Side-chain replacements in a minibinder against a Triticum GRF-type domain-containing protein

The target was a GRF-type domain-containing protein from Triticum (wheat), and the sequence used may represent one domain of it.

Target sequence: MASASSSSSHRSPRSMAFSGQSPVPYREPPMAYSPEKVCHCKVKAPRWISWSIANPGRRYYNCSQSLGYDCGYFKWHDDPLDKFVSTLLGDLRDVVNRLKTEVRKLKTEKS

Starting binder, 79 residues: SKNKLSYEQIIELIFMLTEDLYDLANDDSGDSDGQSWNSDDDDDSDDSDDNDSALKKILKKQNKITKSYKKKLEAKMAS

The predicted pose of the binder on its target:
């Protein structure tokens, strides 16, 4: 319902998207992909990006919960990541999370 | 097989992660508005800046991190 509409998504992250050779805007809405996959509920399943330890950056589908419950559907879109990619994205995620913690602390103490 | 993450998707993920940090740092007031963030104004802004300076250092570090990881990926693809 409503949240999808604010997806005027809108605010493209200008920082680097076009600083030269940026490929394409990122942040595809979960339902924008094609061809569709349907969950066990027979409704189009959203596609997300995992940031788990084992599968950072790997896209997957799950239940949309459009019928008010989770049918348990789960399916990977991408093949298992090779070791280089998994390590690269996992290390980057960890560094970014550490920096996010520093930013939050600075904002909390900033008064 | 056929659904292996492409170089361009990995590059986008790198940018997404680092932009997420950038968005967090700017989140004080920036609600998905027009991002009038890059005003061309001088930055002769004040010097009372220790917290702001620390935030800017983190953002500069993030930019260096993004470039470093992009280089790692490019070196891998060149081999």
């Amino acid at each position: 319902m409503a949240s999808a509409s604010s997806s005027s998504s809108h605010r493209s992250p200008r920082s680097m998207a076009f600083s030269g050779q940026s490929p394409v805007p990122y942040r595809e809405p979960p339902m924008a992909y094609s061809p569709e996959k349907v969950c066990h509920c027979k409704v189009k399943a959203p596609r997300w990006i995992s940031w788990s330890i084992a599968n950072p950056g790997r896209r997957y589908y799950n239940c949309s919960q459009s019928l008010g419950y989770d049918c348990g559907y789960f399916k990977w879109h991408d093949d298992p990541l090779d070791k280089f990619v998994s390590t690269l994205l996992g290390d980057l995620r960890d560094v970014v999370n550490r920096l996010k913690t520093e930013v939050r602390k600075l904002k909390t103490e900033k008064s | 097989s056929k659904n292996k993450l492409s170089y361009e998707q990995i590059i986008e993920l790198i940018f997404m992660l680092t932009e997420d940090l950038y968005d967090l740092a700017n989140d004080d007031s920036g609600d998905s508005d027009g991002q009038s963030w890059n005003s061309d104004d001088d930055d002769d802004s004040d010097d009372s800046d220790d917290n702001d300076s620390a935030l800017k250092k983190i953002l500069k570090k993030q930019n260096k991190i993004t470039k470093s990881y992009k280089k790692k990926l490019e070196a891998k693809m060149a081999s």

The site ran along the target's helical stretch from Phe84 to Lys110 and took in neighboring strands and loops. The binder met it with an N-terminal loop and two helices. Nothing was measured: all structures and effects on binding were computed. Each design was compared with the incumbent, the best design up to that point.

Design 1. Relative to the starting binder, E8D did essentially nothing to predicted binding. Binder Glu8, in the first helix, had no persistent contact with the target, and neither did the shorter Asp. Binder Ser1 lost a backbone hydrogen bond to target Asp79, and binder Ile58 left target Glu102, at no evident cost. The replacement was not kept.

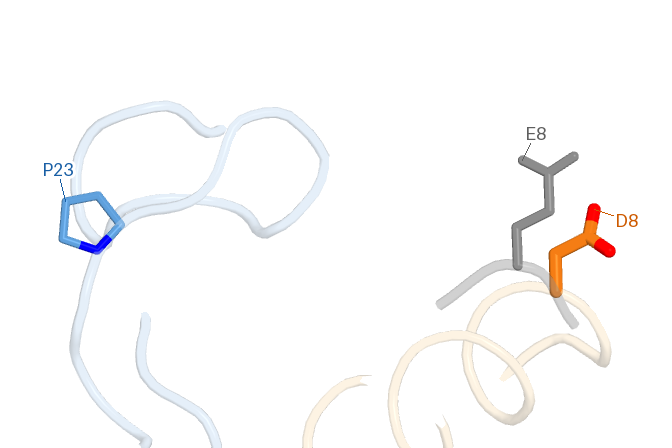
E8D near target Pro23, with the old side chain in gray, the new one in orange and the target in blue. Here and below, any dashes link polar atoms that lie close in one sampled model; the text counts only contacts that most of the models share.

Design 2. The predicted effect of Y69I on binding was detrimental. Binder Tyr69, in the second helix, had rested against target Leu88, Asp91 and Leu92. The Ile variant could not be placed with confidence, so its contacts were unknown. Ile is hydrophobic but shorter and branched near the backbone, and may have been unable to cover the same surface. Tyr69 was retained.

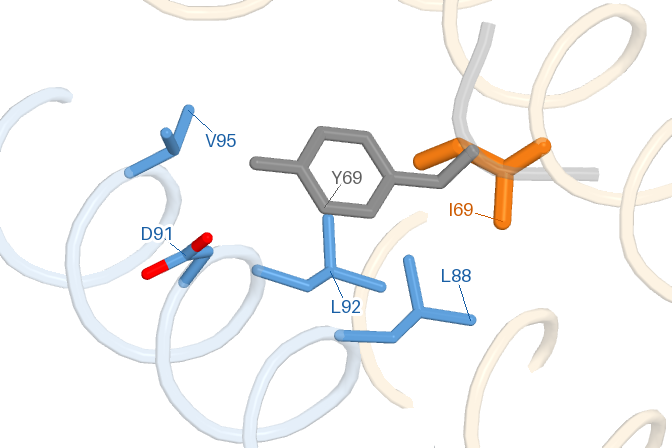
Y69I with target Leu88, Asp91, Leu92 and Val95.

Design 3. With N3R, predicted binding stayed put. Binder Asn3, in the N-terminal loop, had touched target His77 and Asp78 and hydrogen-bonded to the backbones of His77 and Asp79. Arg still bonded to His77 and Asp79 but left Asp78, and the binder's Ser1 bond was lost. Despite the acidic neighbors, the added positive charge formed no salt bridge, and Arg was not adopted.

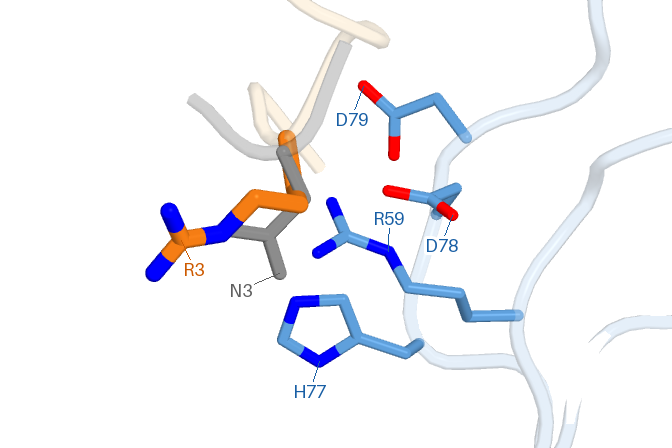
N3R with target Arg59, His77, Asp78 and Asp79.

Design 4. When the binder took on Y69R, its predicted engagement with the target was severely impaired. No reliable pose emerged to show what succeeded the packing of Tyr69 on target Leu88, Asp91 and Leu92. Arg could in principle pair with Asp91, but a flexible, charged side chain was probably a poor substitute for a ring lying on leucines. It was discarded.

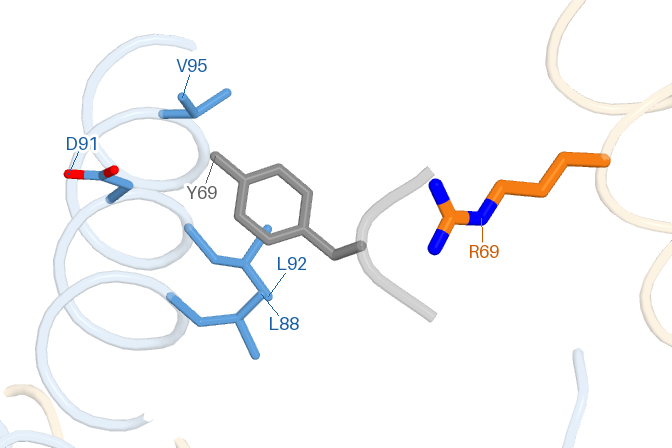
Y69R, with the variant superimposed on the earlier design's pose, beside target Leu88, Asp91, Leu92 and Val95.

Design 5. The F15D variant was predicted to bind the target better. Neither Phe nor Asp at this position in the binder's first helix made a lasting target contact, so the benefit was apparently indirect. A turn along the helix, binder Glu19 gained a salt bridge to target Arg27, while the binder's Ser1 bond disappeared. Exchanging an unused hydrophobic ring for an acid may have helped this part of the helix settle near Arg27. This design became the incumbent.

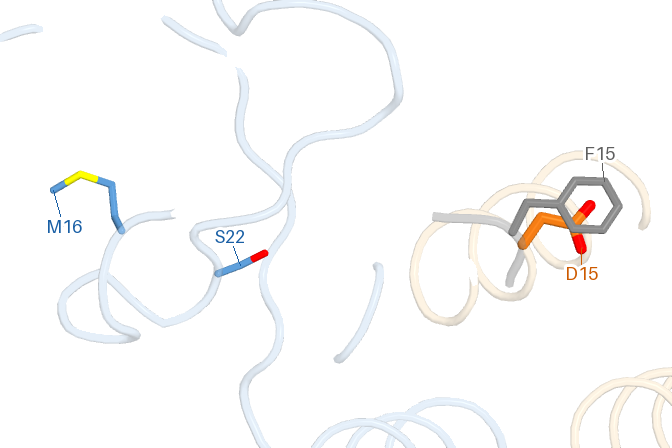
F15D with target Met16 and Ser22.

Design 6. D28Y against the incumbent was a tie in predicted binding. Binder Asp28, in the loop after the first helix, had formed a salt bridge with target Lys107 at the start but only grazed it in the incumbent. Tyr packed against that lysine, as aromatic rings often do, without evident benefit. Asp28 stayed.

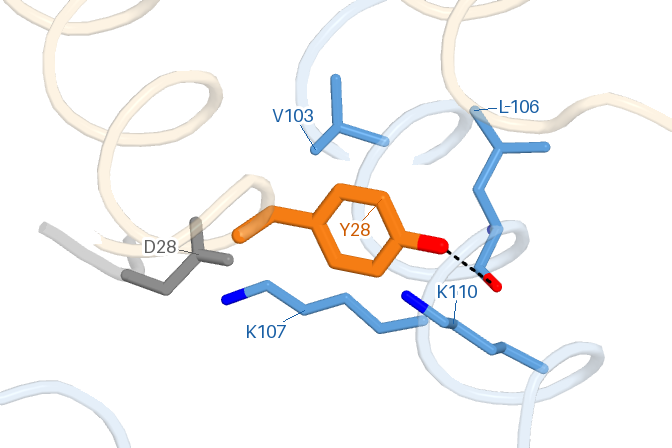
D28Y, with the old binder superimposed on the new pose, beside target Val103, Leu106, Lys107 and Lys110.

Design 7. Relative to the incumbent, Y69W reduced predicted binding. Trp reached the same target residues as Tyr: Leu88, Asp91 and Leu92. Elsewhere, binder Met16 gained target Val24, but binder Asn3, Leu17 and Ile58 lost their packing on target Asp78, Arg93 and Glu102, respectively. The larger ring may have shifted the binder's seating, which suggested that shape mattered as well as aromatic character. Trp was not kept.

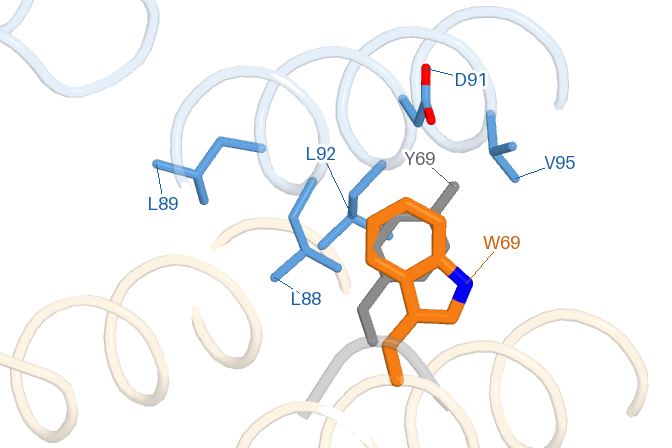
Y69W with target Leu88, Leu89, Asp91, Leu92 and Val95.

Design 8. The predicted effect of D23Y was neutral. Binder Asp23, in the first helix, no longer held its initial salt bridge to target Arg11, and Tyr found no stable partner either. Binder Ala25 gained packing on target Val103, but the ring itself added nothing to the interface and was not carried forward.

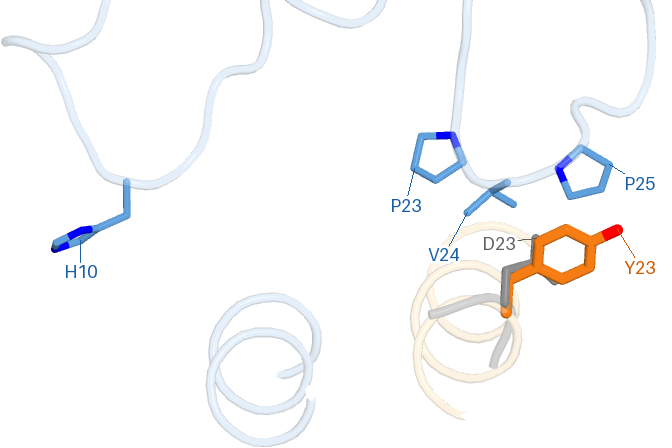
D23Y with target His10, Pro23, Val24 and Pro25.

Design 9. With D28W, modelled binding held level. Where binder Asp28 had only brushed target Lys107, Trp spread across Leu106, Lys107 and Lys110. Meanwhile, binder Leu55 left target Leu106, binder Leu5 left target Asp78, and binder Ala25 lost a backbone hydrogen bond to target Lys107. As with Tyr, packing from this possibly mobile loop brought no net gain, and the incumbent stood.

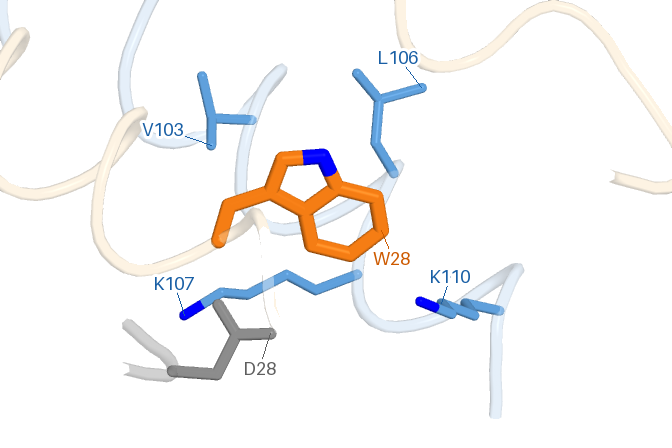
D28W, with the old binder superimposed on the new pose, beside target Val103, Leu106, Lys107 and Lys110.

Design 10. Once the binder took on N51F, its predicted engagement was enhanced. Binder Asn51, in the second helix, had hydrogen-bonded to the backbone of target Leu106. Phe instead lay against Leu106, Lys107 and Lys110, where the leucine and the lysines' hydrocarbon stems offered a nonpolar surface. Binder Glu12 also reached target Arg27, although binder Asn3, Ala25 and Leu55 lost contacts. Trp28 had covered the same patch without benefit, so a ring may have been more useful when held by a helix. N51F joined F15D in the incumbent.

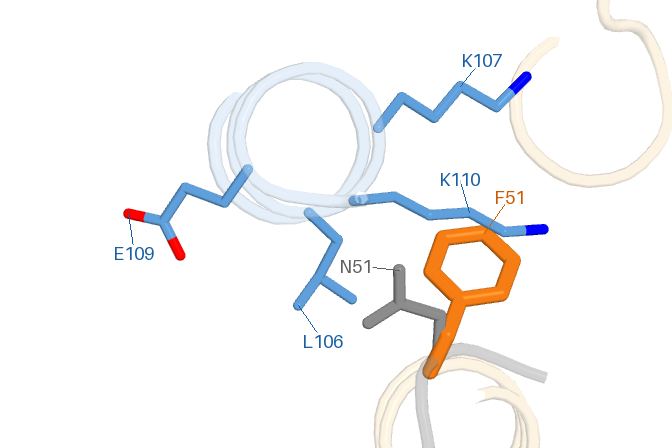
N51F with target Leu106, Lys107, Glu109 and Lys110.

Design 11. The N3Q variant was expected to bind better than the incumbent. Binder Asn3 had engaged target His77 and Asp79. Gln, longer by a methylene, moved along that loop to pack on Asp78, Asp79 and Leu81, with backbone-to-backbone hydrogen bonds to Pro80 and Asp82. Binder Gln9 and Glu12 also bonded to the backbones of target Val24 and Tyr26, respectively, and Glu12 packed on target Pro25. This shift, not seen with Arg, plausibly seated the first helix better. N3Q was carried forward.

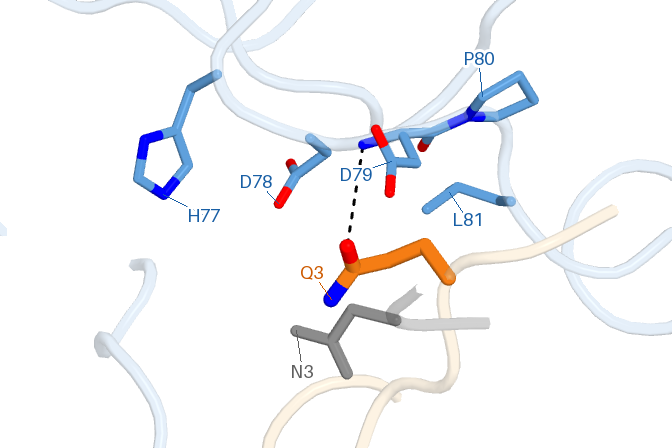
N3Q with target His77, Asp78, Asp79, Pro80 and Leu81.

Design 12. Between Y69N and the incumbent, the predicted advantage lay heavily with the incumbent. Binder Asn69 kept contact with target Leu88 but not with Asp91 or Leu92. Binder Gln3 also lost much of its hold on target Asp78 to Pro80, although binder Asp28 regained its salt bridge to target Lys107. A small polar amide probably left uncovered the surface that Tyr had shielded.

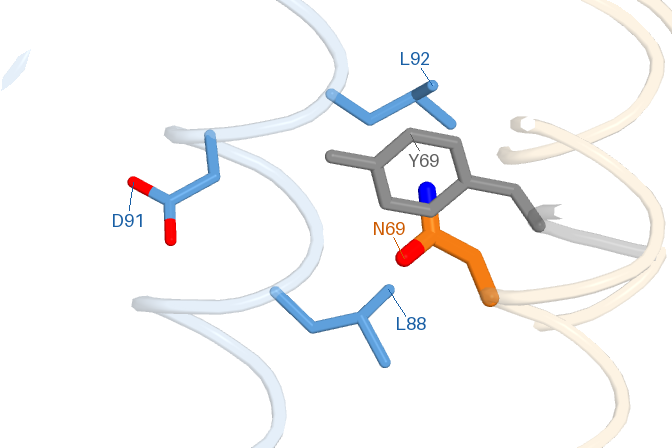
Y69N with target Leu88, Asp91 and Leu92.

Design 13. E19D made essentially no difference to predicted binding. In the binder's first helix, Asp preserved the salt bridge from Glu19 to target Arg27, suggesting that either acid could reach. Some recently gained contacts of binder Gln3, Gln9 and Glu12 lapsed without a clear penalty. Glu19 remained.

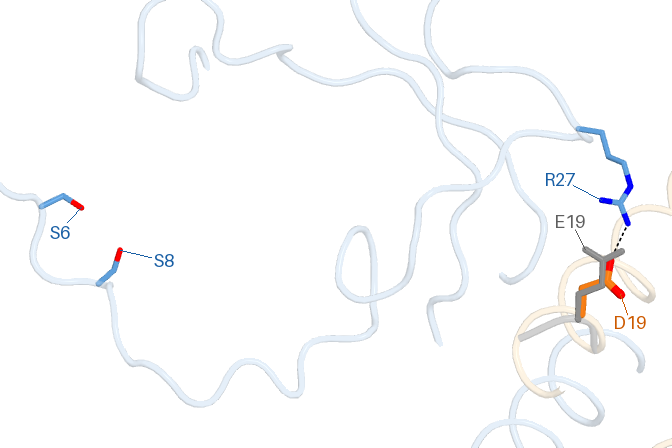
E19D with target Ser6, Ser8 and Arg27.

Design 14. The computed effect of D20S was strongly detrimental. Binder Asp20, in the first helix, had packed against target Lys100. Ser hydrogen-bonded to that lysine and touched target Val24, but distant binder Gln3 lost contacts with target Asp78, Pro80 and Leu81. The acid had formed a salt bridge with Lys100 in the starting design, and its charge may still have mattered. Asp20 was retained.

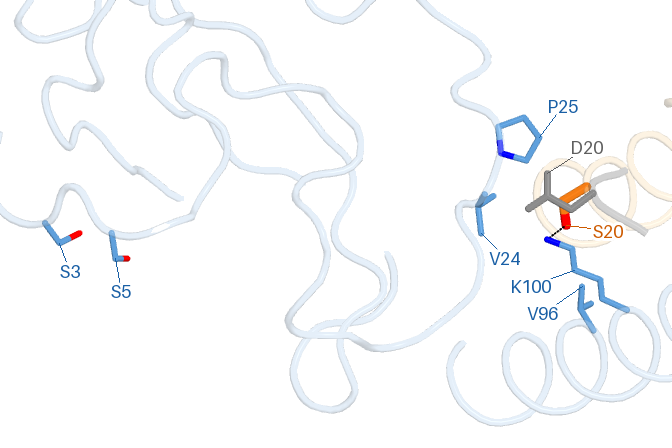
D20S with target Ser3, Ser5, Val24, Pro25, Val96 and Lys100.

Design 15. With K72R, predicted binding stayed where it was. Binder Lys72, late in the second helix, had packed on target Phe84, whereas Arg scarcely reached the ring. Arg kept a long, positively charged side chain, which may have been sufficient, but it did not displace Lys.

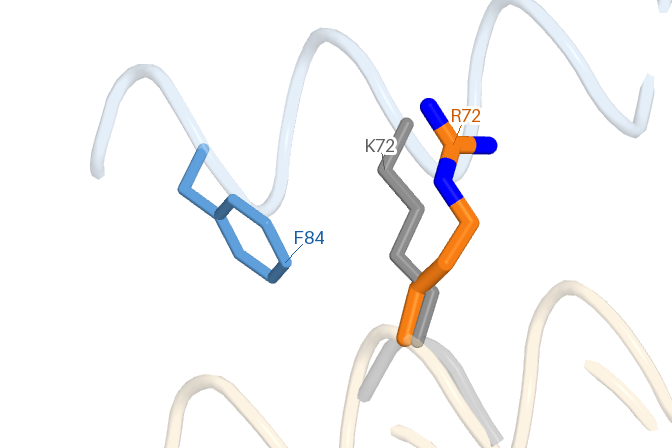
K72R with target Phe84.

Design 16. When the binder took on K72L, its modelled engagement was greatly impaired. Leu made only glancing contact with target Phe84, and binder Glu12 left target Pro25. Arg had also loosened the Phe84 contact, so that change did not explain the size of the loss. Removing charge or length may have been responsible. Lys72 stayed.

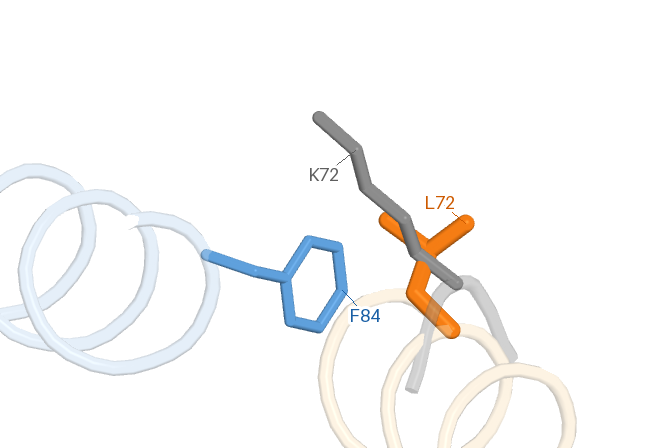
K72L with target Phe84.

Design 17. The L24R variant was predicted to bind much worse. Binder Leu24, in the first helix, had nestled among target Lys100, Val103 and Arg104. Arg lost that packing and kept only the backbone hydrogen bond to target Lys107. Binder Leu21 gained target Val103, but binder Gln3 again lost much of its grip. The surrounding basic residues probably repelled Arg, while their stems had suited Leu. The replacement was not kept.

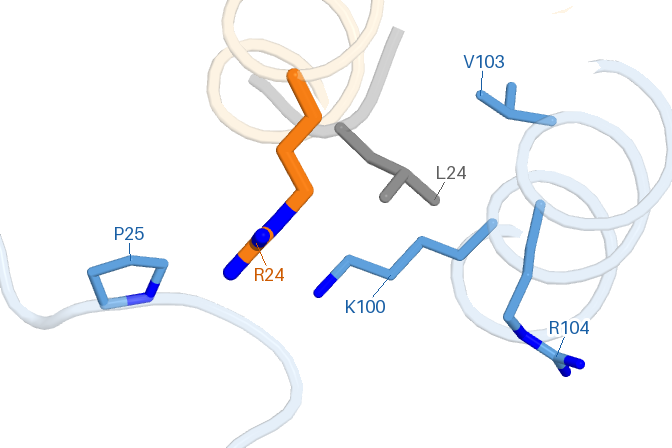
L24R with target Pro25, Lys100, Val103 and Arg104.

The best design overall was N3Q/F15D/N51F, which had a confidently modelled interface and was predicted to bind far better than the starting binder.

Final sequence: SKQKLSYEQIIELIDMLTEDLYDLANDDSGDSDGQSWNSDDDDDSDDSDDFDSALKKILKKQNKITKSYKKKLEAKMAS

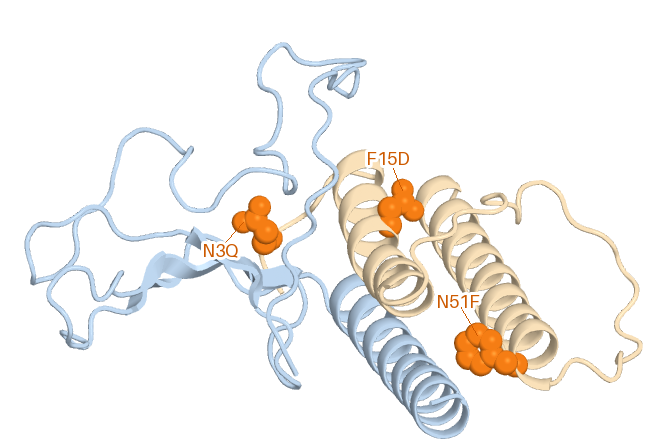
The final complex, with the target in pale blue, the binder in pale orange and the N3Q/F15D/N51F side chains as orange spheres.

For this target, the predictions favored nonpolar coverage along its helical stretch. Binder Ile10, Leu13, Ile14, Leu17, Leu21, Leu55, Ile58 and Ile65 supplied much of it, although none was varied. Among the tested binder positions, 69 called for Tyr over target Leu88 and Leu92, 24 for Leu against target Val103, and 51 for Phe across target Leu106 to Lys110. Around that core, the predictions favored binder Gln3 along the target's Asp78 to Asp82 loop, Asp20 beside target Lys100, Lys or Arg at 72, and Asp rather than an unused Phe at 15. Either acid served at binder position 19 opposite target Arg27. Rings at binder positions 23 and 28 brought no predicted gain, and the changes to avoid were Ile, Arg, Trp or Asn at 69, Ser at 20, Leu at 72 and Arg at 24.